User: The site on this Nocardia phage tail protein mixes hydrophobic side chains, an acidic group and exposed backbone across strands and loops. How does a nanobody cover the greasy parts while giving the polar groups partners?

The target sequence: MQIQDKTDTRTFAIDLGEFRAEMVQDVMGISQPSEGTLGEVQITRGLDRSKAFTDWIECALVDGGVDSPRQDITITVMNAEEKPLQRFRLLRAFPTSWTEPSFDADNTEPARECVTVAYEEMRFER

The starting nanobody: EVQLVESGGGVVQPGRSLRLSCAASGFTLRKYVMHWVRQAPGKGLEWIGNIYIIGITNYNPSLKSLVTISRDDSTNTLYLQMNSLRAEDTAIYYCARRARGGIGPNIGNFDYWGKGTLVTVSS

This is the structural model for those sequences.
């Protein structure tokens, strides 16, 4: 069932609530959590990091996060022609960790920022 | 130097409650996802639950009604409250820190562990 098992390029769109916030480089680990547990997903951001997504992460992890950073988000998987292939709605999601961009010593890899997001429920959406 | 030190274990009668502590030093506890795990004699590790940075908790469904995880940011201490203890709750209890970038309750993602505290539930 993996859409990404061929040579086709995939892109991923992140909506925060109803707002298209950012295109990201990779999304790993989406699953339906067991009853009564939370699922988690890892999002690898590209270089064009939006203010909206950054603000959400900072609200939860830097600014204390007291007031409900939780919101529904939608992850849309697109093919190289930007046609939607799958949509996942993650309910009551919130950032759980934020790994700062790093550069290796030989500087051969681009900076990568990873965000882990927890959610209560995953719904497949068309 | 990162350290995690559990305390509060001991011998306790069935039906009683017990609160375990995990004192953290060398890092700010609130900035990491923290977990509790236990190992009963002769058995594998069993994940109990975790507390996320924003304070939301997640529990093993089989233990959810029996345990509560909390933390005190001012003392840099993680807690595990256990209620209605039974003989099968006899175990070594560990606190552990999840590495940044880790996902879920997979113990392979825990970069620092305490030494554990033994809880024995006995008549």
């Amino acid at each position: 069932m993996q859409i990404q098992d061929k040579t086709d390029t995939r892109t991923f769109a992140i909506d925060l609530g109803e707002f298209r916030a950012e295109m990201v480089q990779d999304v790993m680990g989406i699953s339906q959590p067991s009853e009564g547990t939370l699922g988690e997903v890892q999002i690898t951001r590209g270089l064009d990091r939006s203010k909206a997504f950054t603000d959400w992460i900072e609200c939860a992890l830097v600014d204390g996060g007291v007031d409900s950073p939780r919101q529904d988000i939608t992850i849309t998987v697109m093919n190289a022609e930007e046609k939607p292939l799958q949509r996942f709605r993650l309910l009551r999601a919130f950032p759980t960790s934020w790994t700062e961009p790093s550069f290796d010593a030989d500087n051969t890899e681009p900076a990568r920022e990873c965000v882990t997001v927890a959610y209560e429920e995953m719904r497949f959406e068309r | 130097e990162v350290q995690l030190v559990e305390s509060g274990g001991g011998v306790v009668q069935p039906g009683r409650s017990l609160r375990l502590s995990c004192a953290a030093s060398g890092f700010t506890l609130r900035k990491y996802v923290m977990h509790w795990v236990r190992q009963a004699p002769g058995k594998g590790l069993e994940w109990i639950g975790n507390i996320y940075i924003i304070g939301i908790t997640n529990y093993n469904p089989s233990l959810k009604s029996l345990v509560t995880i909390s933390r005190d940011d001012s003392t840099n201490t993680l807690y595990l409250q256990m209620n209605s203890l039974r003989a099968e709750d006899t175990a070594i209890y560990y606190c552990a820190r999840r590495a940044r970038g880790g996902i879920g309750p997979n113990i392979g993602n825990f970069d620092y562990w305490g030494k554990g505290t033994l809880v024995t539930v006995s008549s």

Expert: Every structure and outcome here is computed, with no experiment behind it. Residues are numbered sequentially along each chain, not by an antibody scheme.

Initially, the binder's CDR2 covers the target's Leu38, Leu61 and Phe94, while CDR1 reaches its Gly64. CDR3 lies by the target's Gln42 and Glu40, which forms a salt bridge with binder Arg98. Each variant is compared with the template, the best design so far.

User: How should Y52H rank against the starting template?

Expert: Far below it in predicted binding. The binder's Tyr52, in CDR2, rests against the target's Leu38, Glu40, Phe94, Thr96 and Ala118 and hydrogen-bonds to Glu40. With histidine, no reliable binding arrangement emerges. The smaller ring probably cannot both fill this space and reach the carboxylate.

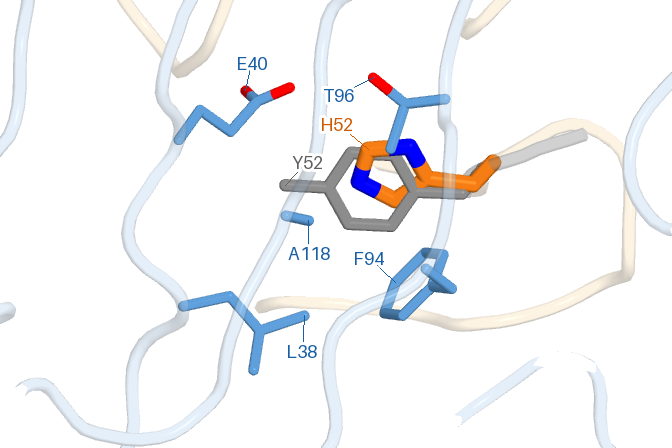
Y52H is overlaid on the template's pose, with the old side chain gray, the new one orange, and target residues including Leu38, Glu40 and Phe94 blue. Only one of the repeated predictions is pictured each time, with dashes for its possible hydrogen bonds; a bond that most other predictions lack is treated as absent in the text.

User: Can P105Y, in CDR3, be regarded as beneficial?

Expert: No, it is predicted to be highly detrimental on this template. The binder's Pro105 has no steady target contact, yet the tyrosine variant cannot be placed with confidence. The contacts do not explain the loss.

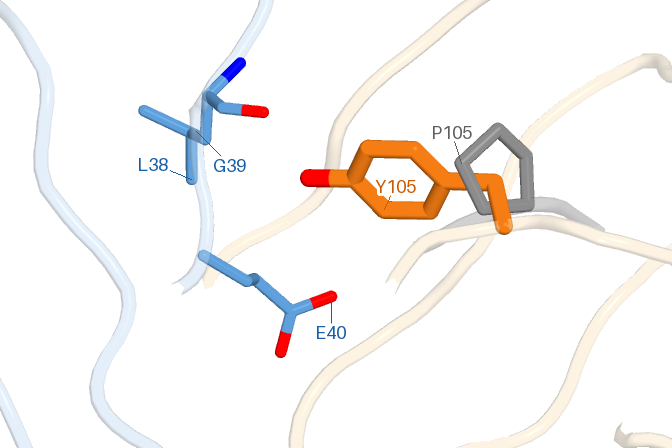
P105Y is overlaid on the template's pose near target Leu38, Gly39 and Glu40.

User: True or false: I103S strengthens binding.

Expert: False; predicted binding gets much weaker. Ile103 in the binder's CDR3 leans on the target's Gln42 and Thr116, and serine leaves the complex uncertain. Even polar residues offer carbon surfaces for packing, which a small hydroxyl side chain probably covers poorly.

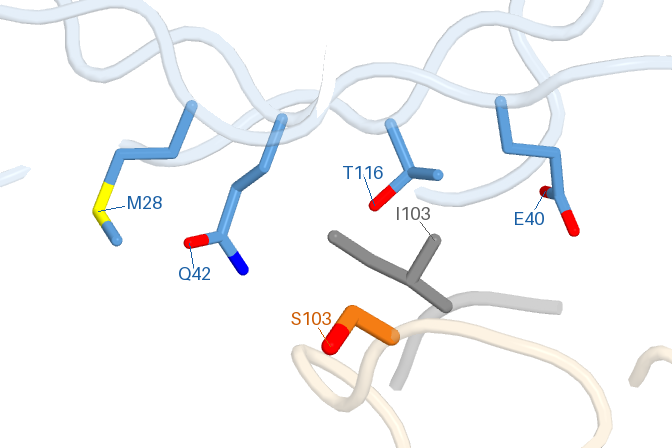
I103S is overlaid on the template's pose beside target Met28, Glu40, Gln42 and Thr116.

User: Where does Y52F rank?

Expert: Far below the template, as computed, with no dependable binding mode. Phenylalanine keeps the ring and removes only the hydroxyl, which suggests that the hydrogen bond to the target's Glu40 matters greatly.

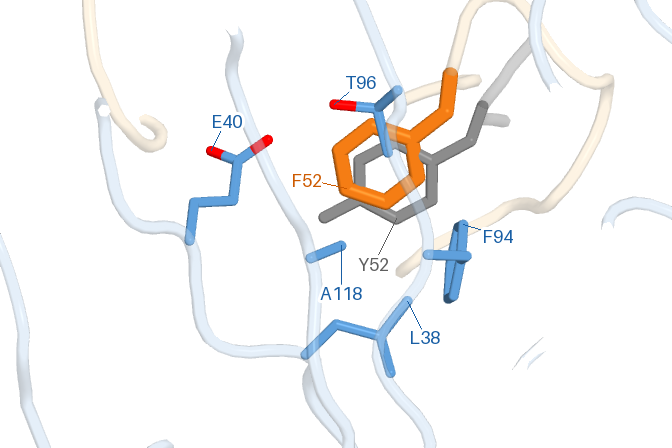
Y52F is shown among target Leu38, Glu40, Phe94, Thr96 and Ala118.

User: Is Y52T beneficial for engaging the target?

Expert: No, it is modelled as very harmful, and the binder's placement becomes unclear. Threonine has a hydroxyl, but presumably holds it too near the backbone to reach the target's Glu40, and it lacks the ring's broad surface.

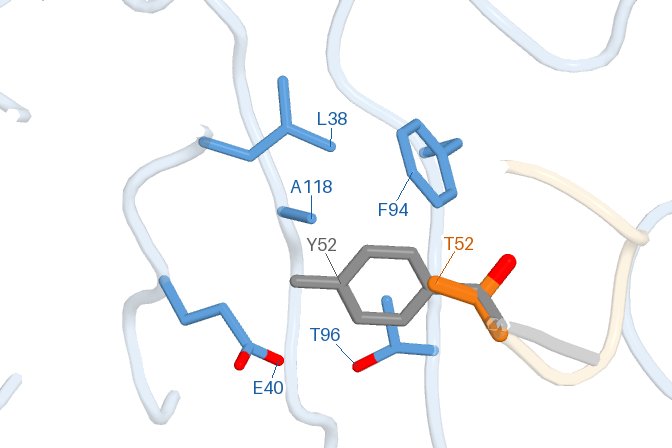
Y52T is superimposed on the template near target Leu38, Glu40 and Phe94.

User: True or false: Y52R improves binding.

Expert: False; binding is expected to weaken sharply. Arginine could in principle pair with the target's Glu40, but no convincing complex results. That glutamate already has binder Arg98 as a partner, and a flexible cation may fit poorly where the ring meets the target's Leu38 and Phe94.

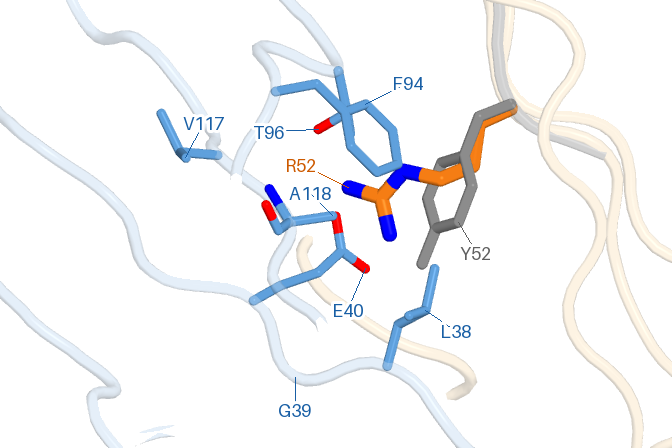
Y52R is superimposed on the template among target residues including Leu38, Glu40, Phe94 and Val117.

User: How does R30N compare with the template?

Expert: It falls far below in the prediction. The binder's Arg30, in CDR1, hydrogen-bonds to the backbone of target Gly64, whereas the asparagine variant has no trustworthy placement. Asparagine can donate hydrogen bonds too, so the missing feature may be reach or positive charge.

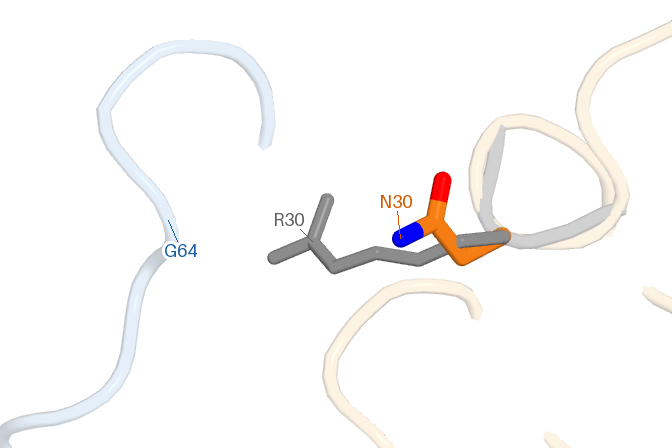
R30N is overlaid on the template's pose next to target Gly64.

User: Can N58A be considered beneficial?

Expert: Yes, predicted binding improves, and this variant becomes the template. Asn58 in the binder's CDR2 packs against target Leu38 and hydrogen-bonds to its backbone. Alanine only grazes the target's Gly36, Thr37 and Leu38, but two contacts appear nearby: binder Trp47, in the framework, meets target Thr37, and binder Tyr59 forms a backbone-to-backbone hydrogen bond with target Gly36. The smaller side chain plausibly lets this target loop settle closer, repaying the lost bond.

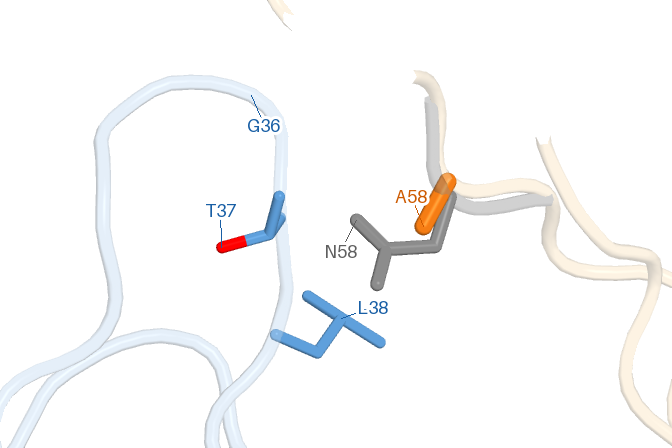
N58A is shown beside target Gly36, Thr37 and Leu38.

User: True or false: with N58A in place, P105Y strengthens binding.

Expert: False; predicted binding is essentially unchanged, so proline stays. Unlike proline, the tyrosine touches target Thr37 and hydrogen-bonds to the backbone of target Leu38, without a net benefit. The same substitution is very damaging in the starting design, so its effect depends on the surrounding sequence.

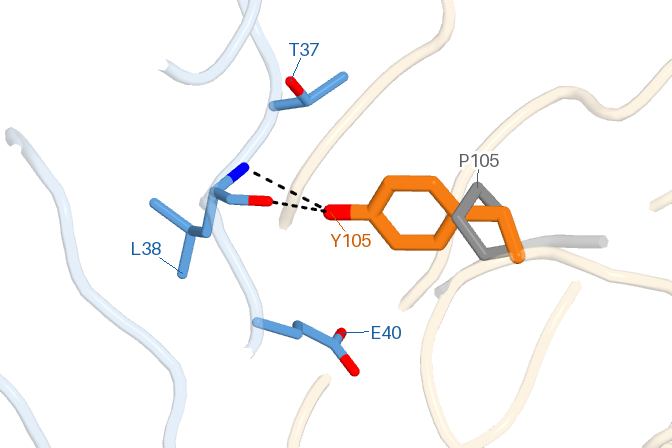
P105Y is shown with target Thr37, Leu38 and Glu40.

User: How should Y52L rank against this template?

Expert: Far below it, by prediction, with no well-defined complex. Leucine is hydrophobic, but offers neither tyrosine's flat ring nor a hydrogen bond to the target's Glu40. Greasiness alone appears insufficient.

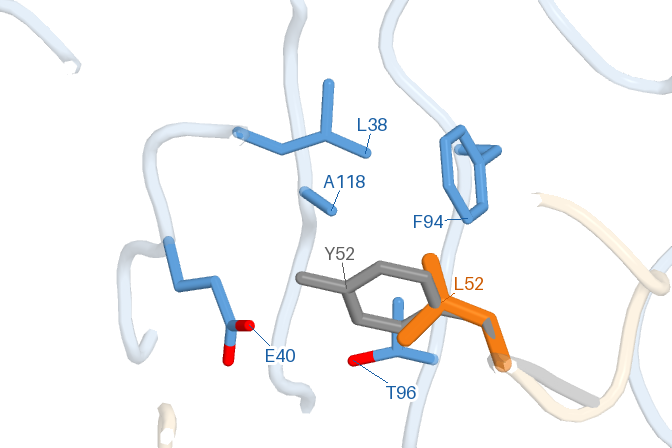
Y52L is laid over the template near target Leu38, Glu40 and Phe94.

User: Does I54W benefit engagement?

Expert: No, it is predicted to be detrimental. Ile54 in the binder's CDR2 nestles among the target's Ala60, Pro69 and Phe94. Tryptophan keeps Ala60 and Phe94 but trades Pro69 for Ser68. The broad indole seems to match this hydrophobic patch less well than a compact, branched chain.

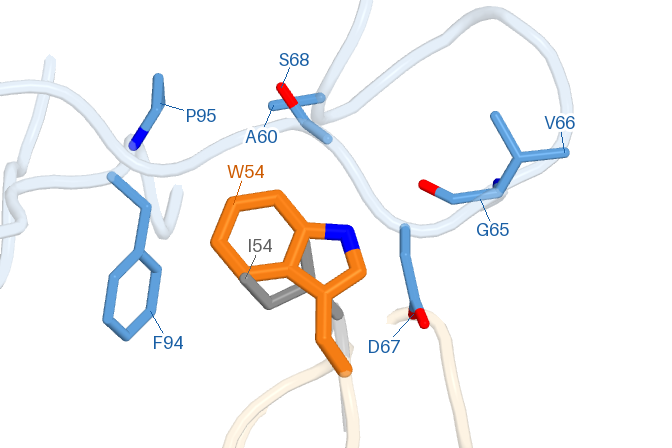
I54W is shown with target residues including Ala60, Ser68 and Phe94.

User: True or false: R100I strengthens binding.

Expert: True, modelled binding improves, and R100I joins N58A in the template. Arg100 in the binder's CDR3 only brushes the target's Ser97, Trp98 and Thr99, and isoleucine just skims the last two. These contacts do not explain the gain, though a shorter, uncharged side chain may be easier to accommodate beside this strand.

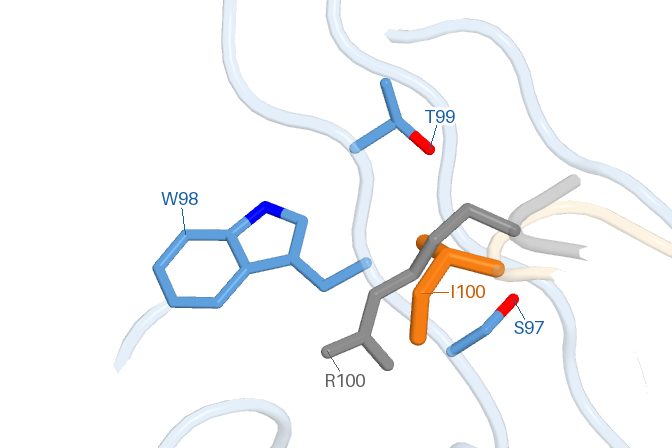
R100I is shown alongside target Ser97, Trp98 and Thr99.

User: Where does I53Y rank?

Expert: Far below the template in predicted binding. The binder's Ile53, in CDR2, rests on target Leu61. Tyrosine keeps that contact, adds packing against the target's Ala60 and Thr96, and hydrogen-bonds to the backbone of its Ala60 and Pro95. However, binder Ile54 loses contact with Ala60. The larger ring may displace its neighbor, so added contacts need not mean a better fit.

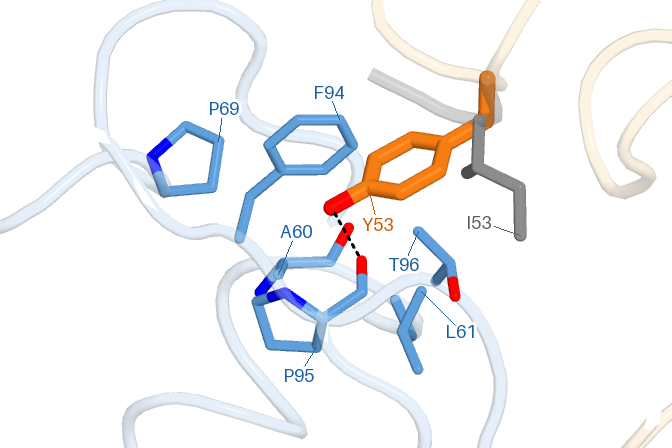
I53Y is shown with target residues including Ala60, Leu61, Pro95 and Thr96.

User: Can I54T be regarded as beneficial?

Expert: No, the computed effect is strongly detrimental. Threonine still meets the target's Ala60 and Phe94 but loses Pro69. Farther away, binder Ala58 gains packing against target Leu38, while binder Trp47 and Tyr59 lose their contacts with target Thr37 and Gly36. A smaller, more polar residue here apparently shifts how the nanobody sits.

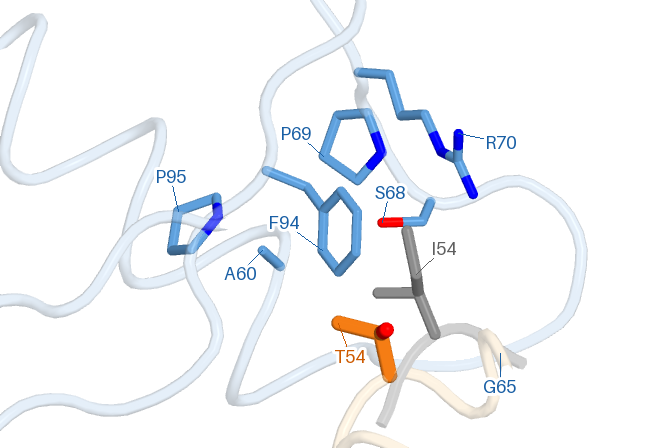
I54T is shown near target residues including Ala60, Pro69 and Phe94.

User: True or false: Y52R strengthens binding once N58A+R100I is present.

Expert: False; predicted binding is again much weaker, with no credible arrangement on the target. The gains elsewhere do not seem to compensate for losing tyrosine's packing and its bond to target Glu40.

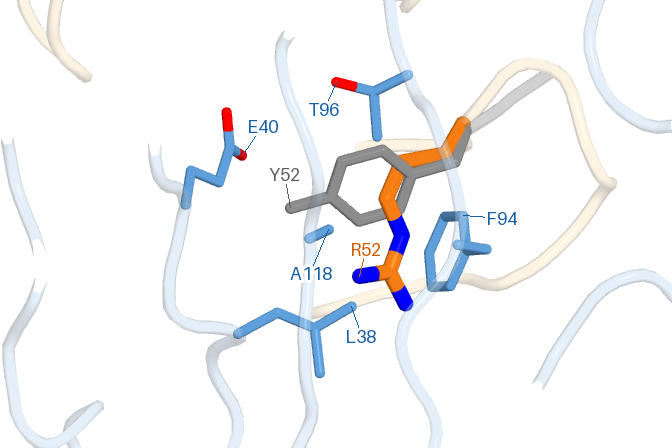
Y52R is laid over the template beside target Leu38, Glu40, Phe94, Thr96 and Ala118.

User: How should P105V rank?

Expert: Above the template in the prediction, so it is carried forward. Neither proline nor valine holds a steady contact with the target, and the gains lie elsewhere. Binder Ile100 now packs against target Ser97, the backbone of binder Gly101 hydrogen-bonds to that serine, and the binder's framework Pro61 meets target Glu35. Valine may let CDR3 adopt a slightly different shape that positions its neighbors better.

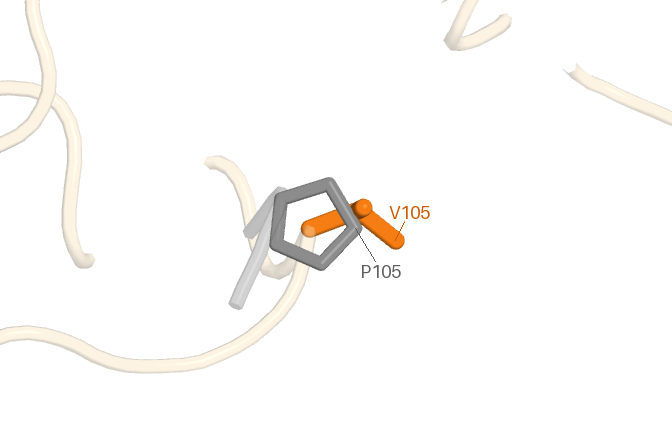
P105V is shown with no target residue close enough to draw.

User: Is I54P beneficial?

Expert: No, it is expected to do great harm. In this template, binder Ile54 touches the target's Ala60, Pro69, Arg70 and Phe94, and proline retains only Ala60. Binder Arg30 also loses its packing and hydrogen bond with target Gly64, and binder Gly101 its bond to target Ser97. Proline covers less of the patch and may also distort CDR2.

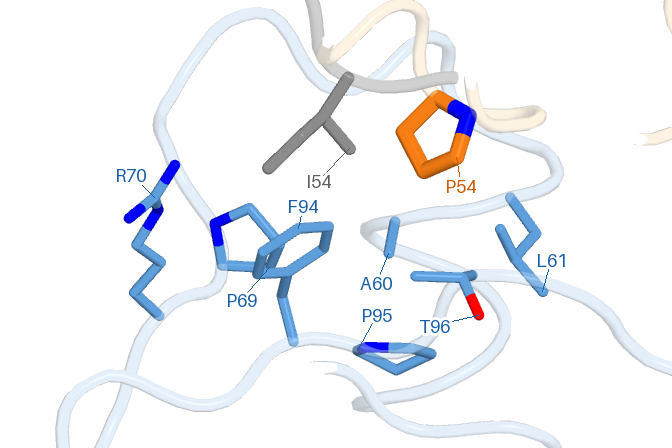
I54P is shown with target residues including Ala60, Pro69, Arg70 and Phe94.

User: True or false: I103D strengthens binding.

Expert: False; computed binding gets far weaker. The template's Ile103 lies across the target's Glu40, Val41, Gln42 and Thr116, while the aspartate variant cannot be reliably positioned. It probably sacrifices that packing and brings an unfavorable negative charge near Glu40.

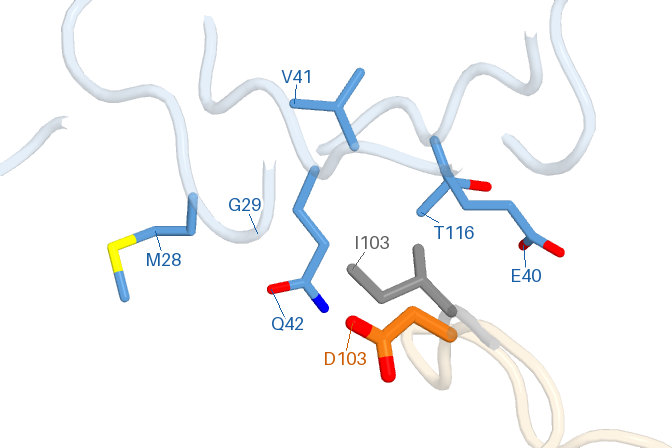
I103D is overlaid on the template's pose near target residues including Glu40, Val41, Gln42 and Thr116.

User: Which design is best overall?

Expert: The one carrying N58A+R100I+P105V. Its predicted binding is far better than the starting design's, and its interface is modelled with confidence.

Its sequence: EVQLVESGGGVVQPGRSLRLSCAASGFTLRKYVMHWVRQAPGKGLEWIGNIYIIGITAYNPSLKSLVTISRDDSTNTLYLQMNSLRAEDTAIYYCARRAIGGIGVNIGNFDYWGKGTLVTVSS

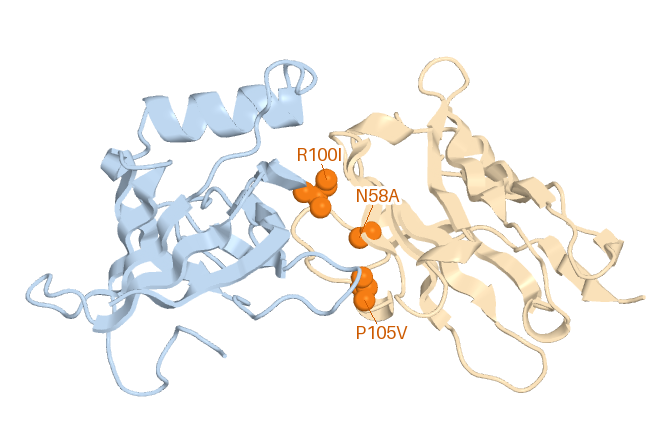
The final complex is shown with the target pale blue, the binder pale orange, and the side chains changed by N58A+R100I+P105V as orange spheres.

User: What does this target want from a binder?

Expert: The predictions favor a closely fitted hydrophobic center with partners for the target's Glu40. Binder position 52 calls for tyrosine, apparently for both ring and hydroxyl, since every replacement tried fares far worse. Isoleucines at binder positions 53 and 54 suit the target's Ala60, Leu61, Pro69 and Phe94, and another at 103 suits the strands bearing Gln42 and Thr116. Binder Arg30 supplies a long donor to the backbone of target Gly64. The binder's Ile56 packing, Arg98 salt bridge and Gly101 and Gly104 backbone bonds also feature in the model, though no substitution tests them.

Around that center, the predictions favor a small residue at binder position 58, isoleucine over arginine at 100, and valine at 105. The gains at 58 and 105 seem indirect, coming with new contacts between other binder residues and the target's Glu35 to Thr37 loop or Ser97. In the binder, they argue against replacing Tyr52, shortening Arg30 to asparagine, placing bulky aromatics at 53 or 54, using threonine or proline at 54, and putting a small polar or acidic side chain at 103.